Biochemist: The target is Golgi-associated plant pathogenesis-related protein 1, from Neopterygii.

Target sequence: MGKSASKQFAEEVLRTHNEYRKKHQAPPLKLSSKLSREASRYAESLASTRILKHSVESSRGSCGENLAWASYDQPGKDVVDRWYDEVKQYNFNRPGFSSGTGHFTAMVWKSSNKLGIGKAIASDGSSFVVARYFPAGNITNQGHFENNVLPAKTAAPTS

Starting minibinder: VSRRHVRRLPPPLRSLTPRGFFAAAGLRPPGPGSRAAVDMTMSPEEVPIRLSVAYADGTRAEAILEYTREEEERALR

Predicted structure:
Amino acid sequence: MGKSASKQFAEEVLRTHNEYRKKHQAPPLKLSSKLSREASRYAESLASTRILKHSVESSRGSCGENLAWASYDQPGKDVVDRWYDEVKQYNFNRPGFSSGTGHFTAMVWKSSNKLGIGKAIASDGSSFVVARYFPAGNITNQGHFENNVLPAKTAAPTS
Amino acid sequence: VSRRHVRRLPPPLRSLTPRGFFAAAGLRPPGPGSRAAVDMTMSPEEVPIRLSVAYADGTRAEAILEYTREEEERALR
């Protein structure tokens, strides 16, 4: 018990990422066991202190990082859907970083190819989720958003 | 759903907890029976923090806090 739940969580997060990435013309991510072990260790640190902050690794550009806290144990799909919902705010006609879109852009960043996932439950029942991406995305230098955050392909089928 | 865009606030260290972010945004802290979430992404200049809550009484709120990376680094030291 417990170990398959951790694996199921990571697989659900990966699968949901890759469904959205396909819509945005990005190749699938692959889980990295090293990056996941690091993400899990960091999630445990966050859960023990209840301080939500980005890691040193992400701050220095070694990886991209999305963090989520919830007052309850959160399913992987719910976390990823919440991050992706930011697509509604993103202006594909003016590519770039803007507040309230950065989780979406990190998720679908075309040149990222590895994902690391960790979750820890704090003593109050809240949960901390760490997603790390390699190579890091959300690079604001000219050209990078245009090339890495592509518009969704239409998926409006007719029957 | 009500949305709230909150510009740059200097954080005390204790407000770097998920529940503390709600107070910094001028929202009721989530209590028992609330379902709340806080999302944070790495960015070059600003640390945008997205908050959402469904309170036990059925009301909902959302907000975005923005800190510069300099302010975040100072608050963590």
């Amino acid at each position: 018990m417990g170990k398959s739940a951790s694996k199921q969580f990571a697989e659900e997060v990966l699968r949901t990422h890759n469904e959205y990435r396909k819509k945005h013309q990005a190749p699938p991510l692959k889980l990295s066991s090293k990056l996941s072990r690091e993400a899990s260790r960091y999630a445990e640190s966050l859960a023990s202190t209840r301080i939500l902050k980005h890691s040193v690794e992400s701050s220095r550009g070694s990886c991209g990082e999305n963090l989520a806290w919830a007052s309850y144990d959160q399913p992987g799909k719910d976390v990823v859907d919440r991050w992706y919902d930011e697509v509604k705010q993103y202006n594909f006609n003016r590519p770039g970083f803007s507040s309230g879109t950065g989780h979406f852009t990190a998720m679908v960043w075309k040149s990222s190819n590895k994902l690391g996932i960790g979750k820890a439950i704090a003593s109050d029942g809240s949960s901390f989720v760490v997603a790390r991406y390699f190579p890091a995305g959300n690079i604001t230098n000219q050209g990078h958003f245009e090339n890495n955050v592509l518009p969704a392909k239409t998926a409006a089928p007719t029957s | 759903v009500s949305r709230r865009h909150v510009r740059r606030l200097p954080p005390p260290l204790r407000s770097l907890t998920p529940r503390g972010f709600f107070a910094a945004a001028g929202l009721r802290p989530p209590g028992p029976g609330s379902r709340a979430a806080v999302d944070m992404t790495m960015s070059p200049e600003e640390v945008p923090i997205r908050l959402s809550v469904a309170y036990a009484d059925g009301t909902r709120a959302e907000a975005i806090l923005e800190y510069t990376r300099e302010e975040e680094e100072r608050a963590l030291r």

Structural biologist: Nothing here is measured; the structures and all effects on binding are computed predictions.

Biochemist: What does F22->P/M42->H do to the starting binder?

Structural biologist: F22, in the first helix, grazes target W69, while loop residue M42 lies against target H54, S58 and S59. The variant is predicted to bind far worse. H42 loses S58 and a backbone hydrogen bond to target E65. Proline may also distort the helix, so either substitution could be responsible.

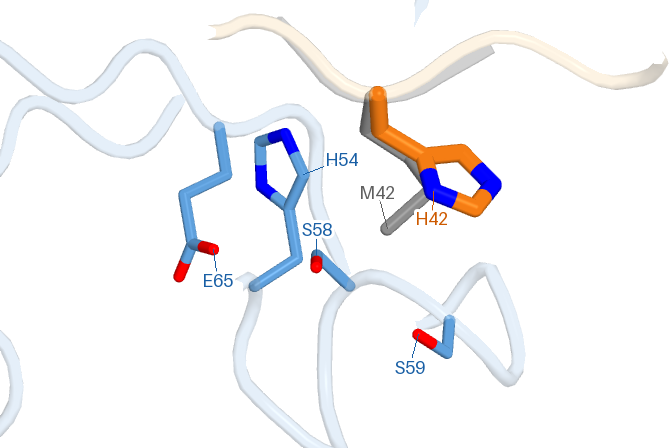
M42->H, with the old side chain gray, the new one orange, and target H54, S58, S59 and E65 blue. Each close-up shows one of several predicted models, with close polar atoms joined by dashes; only those that persist from model to model count as bonds in the text.

Biochemist: And D39->Q/E66->Y?

Structural biologist: D39, on the first strand, forms a salt bridge with target R82 and a hydrogen bond with target W83. E66, on the third strand, hydrogen-bonds to target S99. Predicted affinity decreases. Q39 occupies the same site without either polar interaction, and Y66 only brushes S99. Losing those bonds probably accounts for the decline.

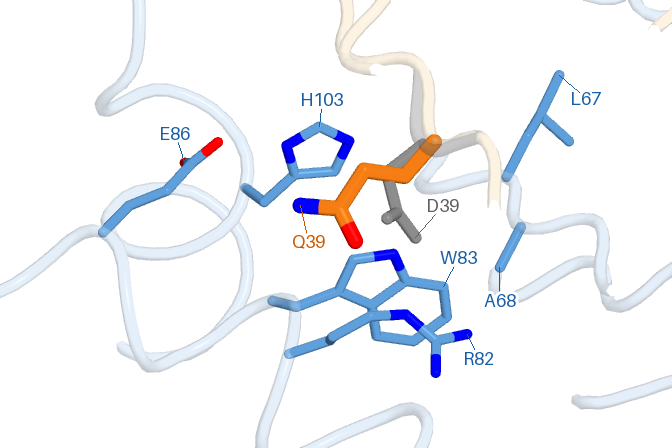
D39->Q near target R82, W83 and H103.

Biochemist: What about P18->V/D39->L?

Structural biologist: P18, in the first helix, rests against target W69 and F128, and D39 has its bonds to target R82 and W83. This pair is expected to hurt. V18 gains a backbone hydrogen bond to target R50 but leaves F128. L39 reaches target A68, yet its hydrocarbon side chain cannot replace aspartate's polar bonds, a plausible cost.

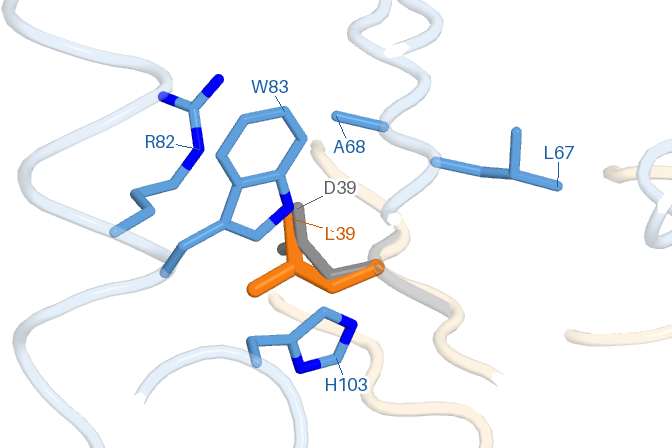
D39->L with target A68, R82, W83 and H103.

Biochemist: How does S34->D/S52->R fare?

Structural biologist: Loop residue S34 has a backbone hydrogen bond to target S71, and S52, on the second strand, has no lasting target contact. Predicted affinity is higher, so this variant replaces the start as the baseline. D34 keeps the bond, and R52 meets target R82 despite their like charges. Binder E45 and E46 now engage target T140 and F97, respectively, while binder M42 loses backbone bonds to target H54 and E65. These mixed changes offer no clear explanation.

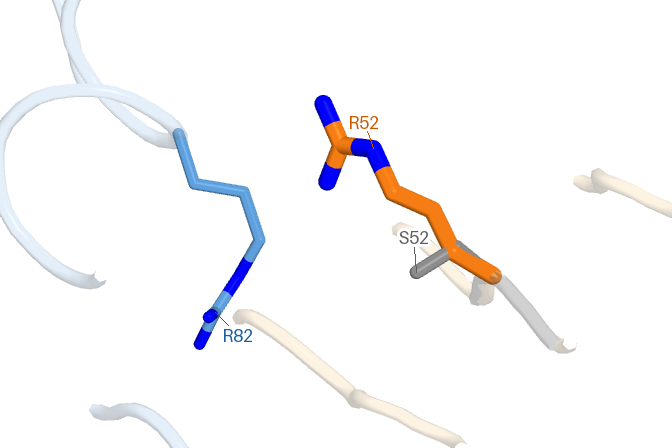
S52->R beside target R82.

Biochemist: On that baseline, what does A36->P/M42->L do?

Structural biologist: A36, on the first strand, touches target W69 and hydrogen-bonds through its backbone to target S71. M42 now contacts target H54, S58 and N138. The combination is computed to be unfavorable. L42 retains those partners, but P36 keeps only part of the bonding to S71, and binder D34 loses its bond there. A residue bulkier than alanine may fit poorly, and proline also lacks a backbone NH.

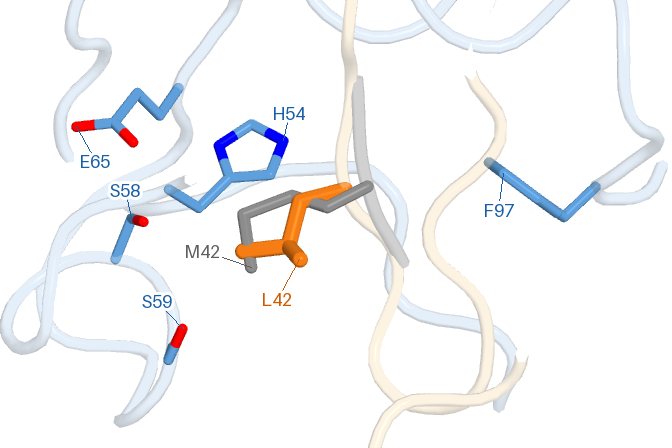
M42->L with target H54, S58 and S59.

Biochemist: And F22->A/I64->S?

Structural biologist: F22 has its glancing contact with target W69, and I64, on the third strand, leans on target S99. Predicted affinity is far lower. Neither replacement holds a target contact, and binder P18 separates from target L52. Shrinking two large hydrophobic residues may undermine the binder's own fold.

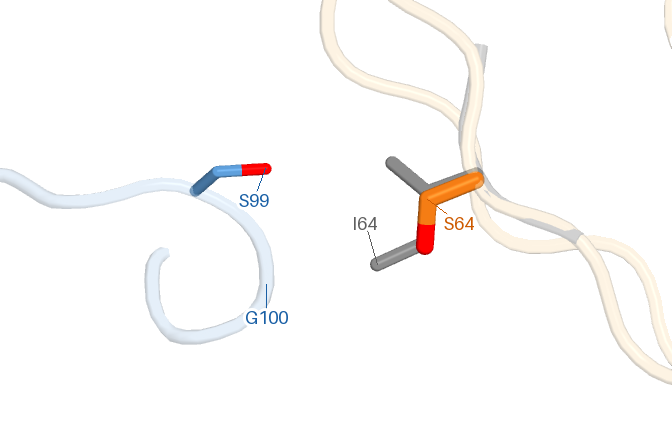
I64->S near target S99 and G100.

Biochemist: What happens with F22->R/E73->N?

Structural biologist: F22 again just skims target W69, while E73, in the second helix, has no regular target partner. This variant is predicted to bind much worse. R22 makes no stable target contact, and N73 only grazes target S59. Binder L16 loses its backbone bond to target L52, and binder P18 leaves L52 and W69. That rearrangement suggests phenylalanine helps position the first helix, consistent with the proline and alanine variants, although each includes another substitution.

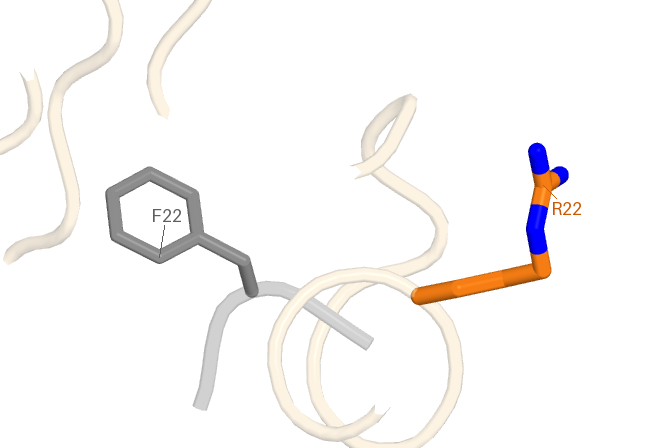
F22->R, with the old binder overlaid on the new pose and no target residue close enough to draw.

Biochemist: What about V38->Q?

Structural biologist: V38, on the first strand, sits against target L52 and W69 and pairs with the W69 backbone. Predicted affinity decreases sharply. Q38 keeps these contacts, so the likely problem is chemistry: a polar amide now occupies a hydrophobic patch that suits compact valine. Here the effect belongs to a single substitution.

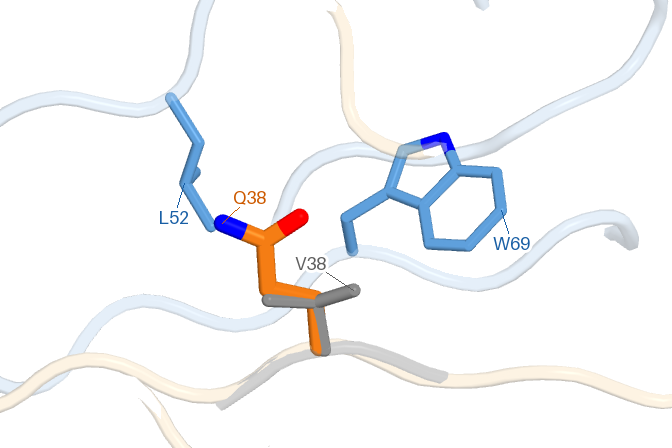
V38->Q with target L52 and W69.

Biochemist: And M40->Y/E45->F?

Structural biologist: M40, on the same strand, nestles against target L52, K53, H54 and L67. Loop residue E45 hydrogen-bonds to target T140. The pair is computed to be strongly unfavorable. Y40 keeps the same neighbors, F45 touches T140 without the bond, and binder T41 loses its bond to target G102. A rigid ring may fit less well than flexible methionine, but the lost glutamate could matter too.

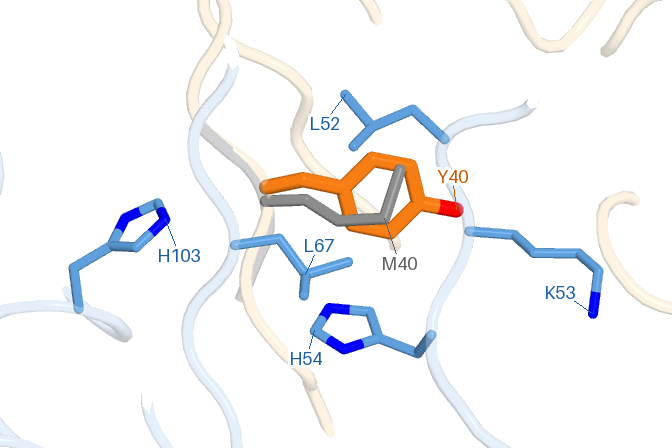
M40->Y among target L52, K53, H54, L67 and H103.

Biochemist: How does D39->M/R50->S compare?

Structural biologist: Both original residues form salt bridges, D39 with target R82, and R50, on the binder's second strand, with target E86. The variant is predicted to bind worse. M39 stays in place without the bridge or the bond to target W83, and S50 scarcely reaches E86. Glutamine, leucine and methionine at 39 all point toward a preference for aspartate's charge, though none appears alone.

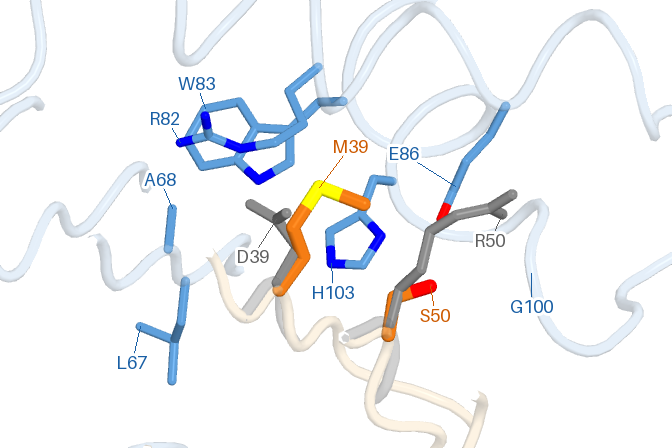
D39->M/R50->S with target R82, W83, E86 and H103.

Biochemist: What does A36->I/S43->L do?

Structural biologist: A36 lies by target W69 and S71, and loop residue S43 touches target F97. Predicted affinity is lower. I36 keeps its backbone bonds and L43 additionally reaches target N138, but binder D34 and E45 lose their bonds to target S71 and T140. The same losses accompany proline at 36, so extra bulk may displace neighboring residues.

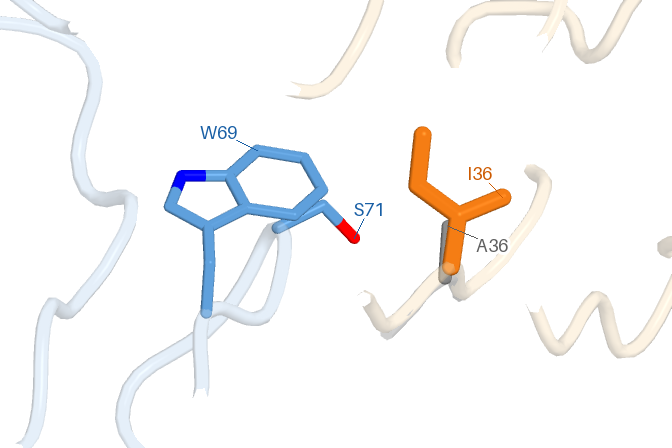
A36->I beside target W69 and S71.

Biochemist: And E72->Y?

Structural biologist: E72, in the binder's second helix, hydrogen-bonds to the backbone of target H54. This substitution is expected to help, and it joins the baseline. Tyrosine keeps that bond, and binder M42 regains target S59, though some contacts with target L52 and S99 disappear. The ring might cover this surface better than a charged carboxylate, but the contacts do not settle the reason.

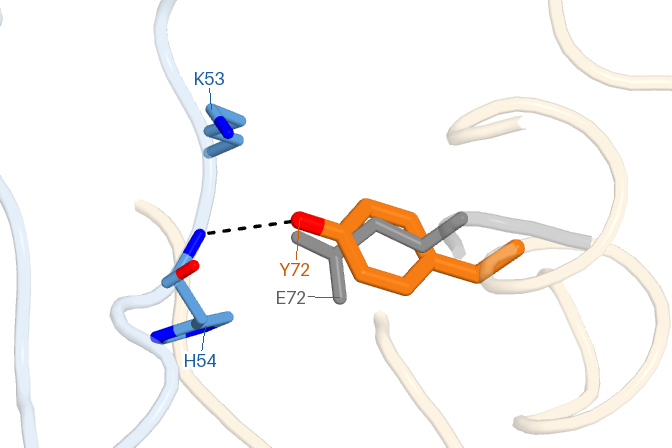
E72->Y near target K53 and H54.

Biochemist: What about P10->R/P44->R?

Structural biologist: Both prolines are in loops. P10 has no persistent target contact, and P44 lightly touches target N138 and T140. Predicted affinity increases, and both substitutions carry forward. R10 has no steady partner either, and R44 only brushes N138. Elsewhere, binder R8 gains a hydrogen bond to target S99, while binder T41 and P48 pick up target F97 and S99, respectively. The benefit may be indirect, with less constrained loops settling differently.

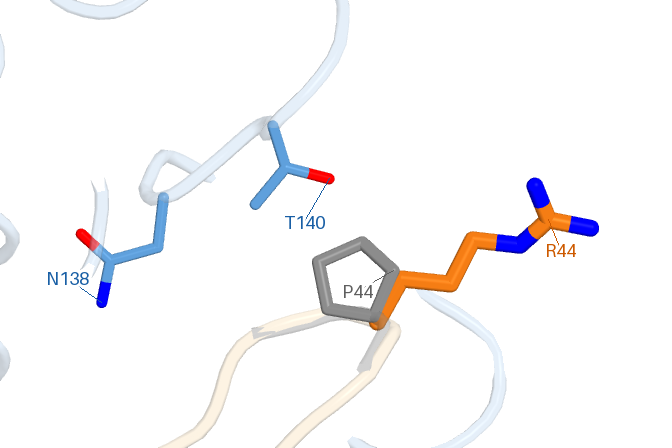
P44->R with target N138 and T140.

Biochemist: How does R3->I fare?

Structural biologist: R3, in the N-terminal loop, makes marginal contact with target Q89. Predicted affinity is about the same, and the baseline keeps arginine. I3 has no lasting contact, suggesting that the original one contributes little.

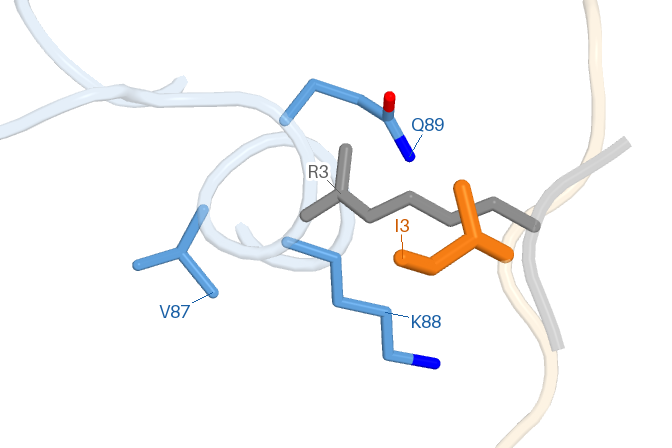
R3->I near target V87, K88 and Q89.

Biochemist: And R35->Y/S43->D?

Structural biologist: R35, on the first strand, lies along target Y72, and S43 against target F97. Together the substitutions are computed to be unfavorable. Both contacts persist and D43 also reaches target T140, but binder T41 leaves F97, and binder M42 and E45 lose hydrogen bonds to target N138 and T140. As with leucine, replacing the small serine may unsettle this loop, although Y35 could contribute.

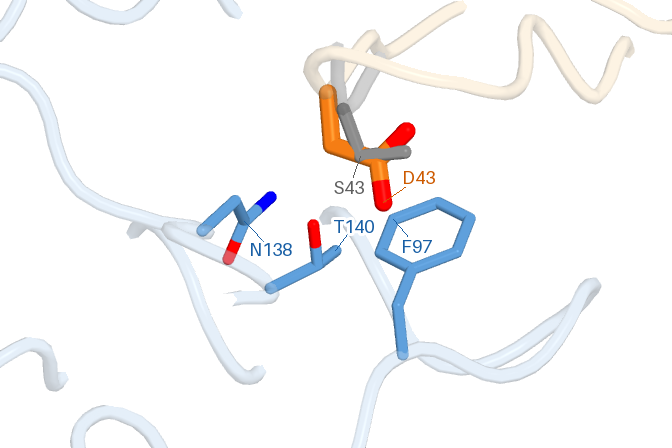
S43->D with target F97, N138 and T140.

Biochemist: What happens with V1->M/E46->A?

Structural biologist: V1, at the N-terminus, has no steady target partner, and E46, on the second strand, touches target F97. Predicted binding is essentially unchanged, so the baseline stays. M1 remains unengaged and A46 still meets F97, which suggests that this contact needs no carboxylate.

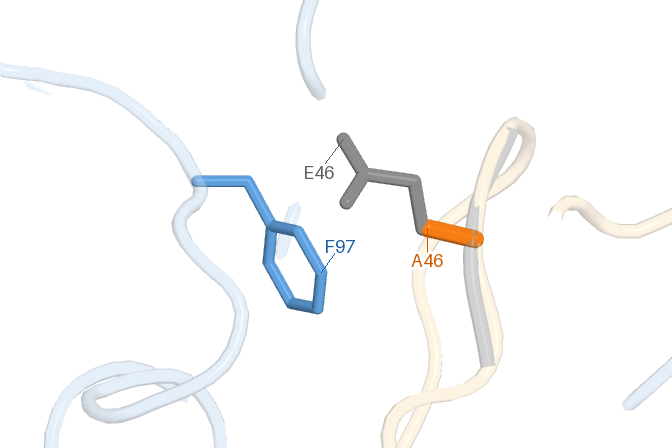
E46->A beside target F97.

Biochemist: Which design is best overall?

Structural biologist: The one carrying P10->R/S34->D/P44->R/S52->R/E72->Y. It is predicted to bind far better than the start, and its interface is modelled with confidence.

Final sequence: VSRRHVRRLRPPLRSLTPRGFFAAAGLRPPGPGDRAAVDMTMSREEVPIRLRVAYADGTRAEAILEYTREEYERALR

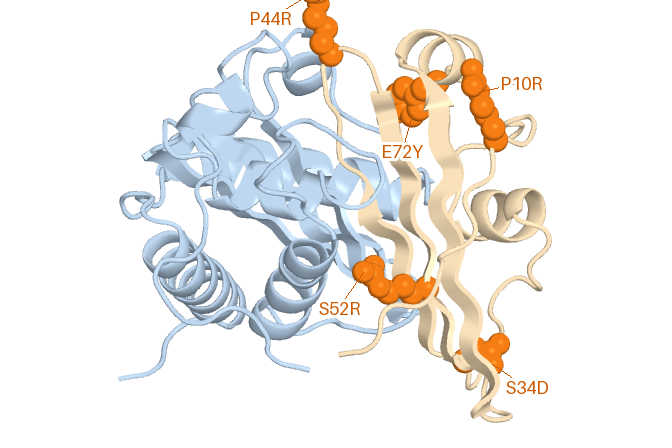
The whole final complex, with the target pale blue, the binder pale orange and side chains that differ from the start as orange spheres.

Biochemist: So what does this target want from a binder?

Structural biologist: The predictions favor a binder strand, residues 36 to 40, paired with the backbone of target S71, W69 and L67. Along it, they favor a small alanine at 36, a compact hydrophobic valine at 38 against target L52 and W69, aspartate at 39 for target R82 and W83, and flexible methionine at 40. In the following loop, T41 hydrogen-bonds to target H54, N66, G102 and H103, with methionine at 42 and a small serine at 43 apparently preferred. Around that core, binder R50 pairs with target E86, binder E45 bonds to target T140, and tyrosine is favored over glutamate at binder position 72.

The predictions also favor aspartate at 34 with arginine at 52, and arginines in place of the prolines at 10 and 44, though only as pairs. They argue most directly against a polar amide at 38. With less certainty, because those substitutions come in pairs, they discourage removing the charge at 39, adding bulk at 36, 40 or 43, and replacing binder F22, which hardly meets the target but may hold the binder in shape.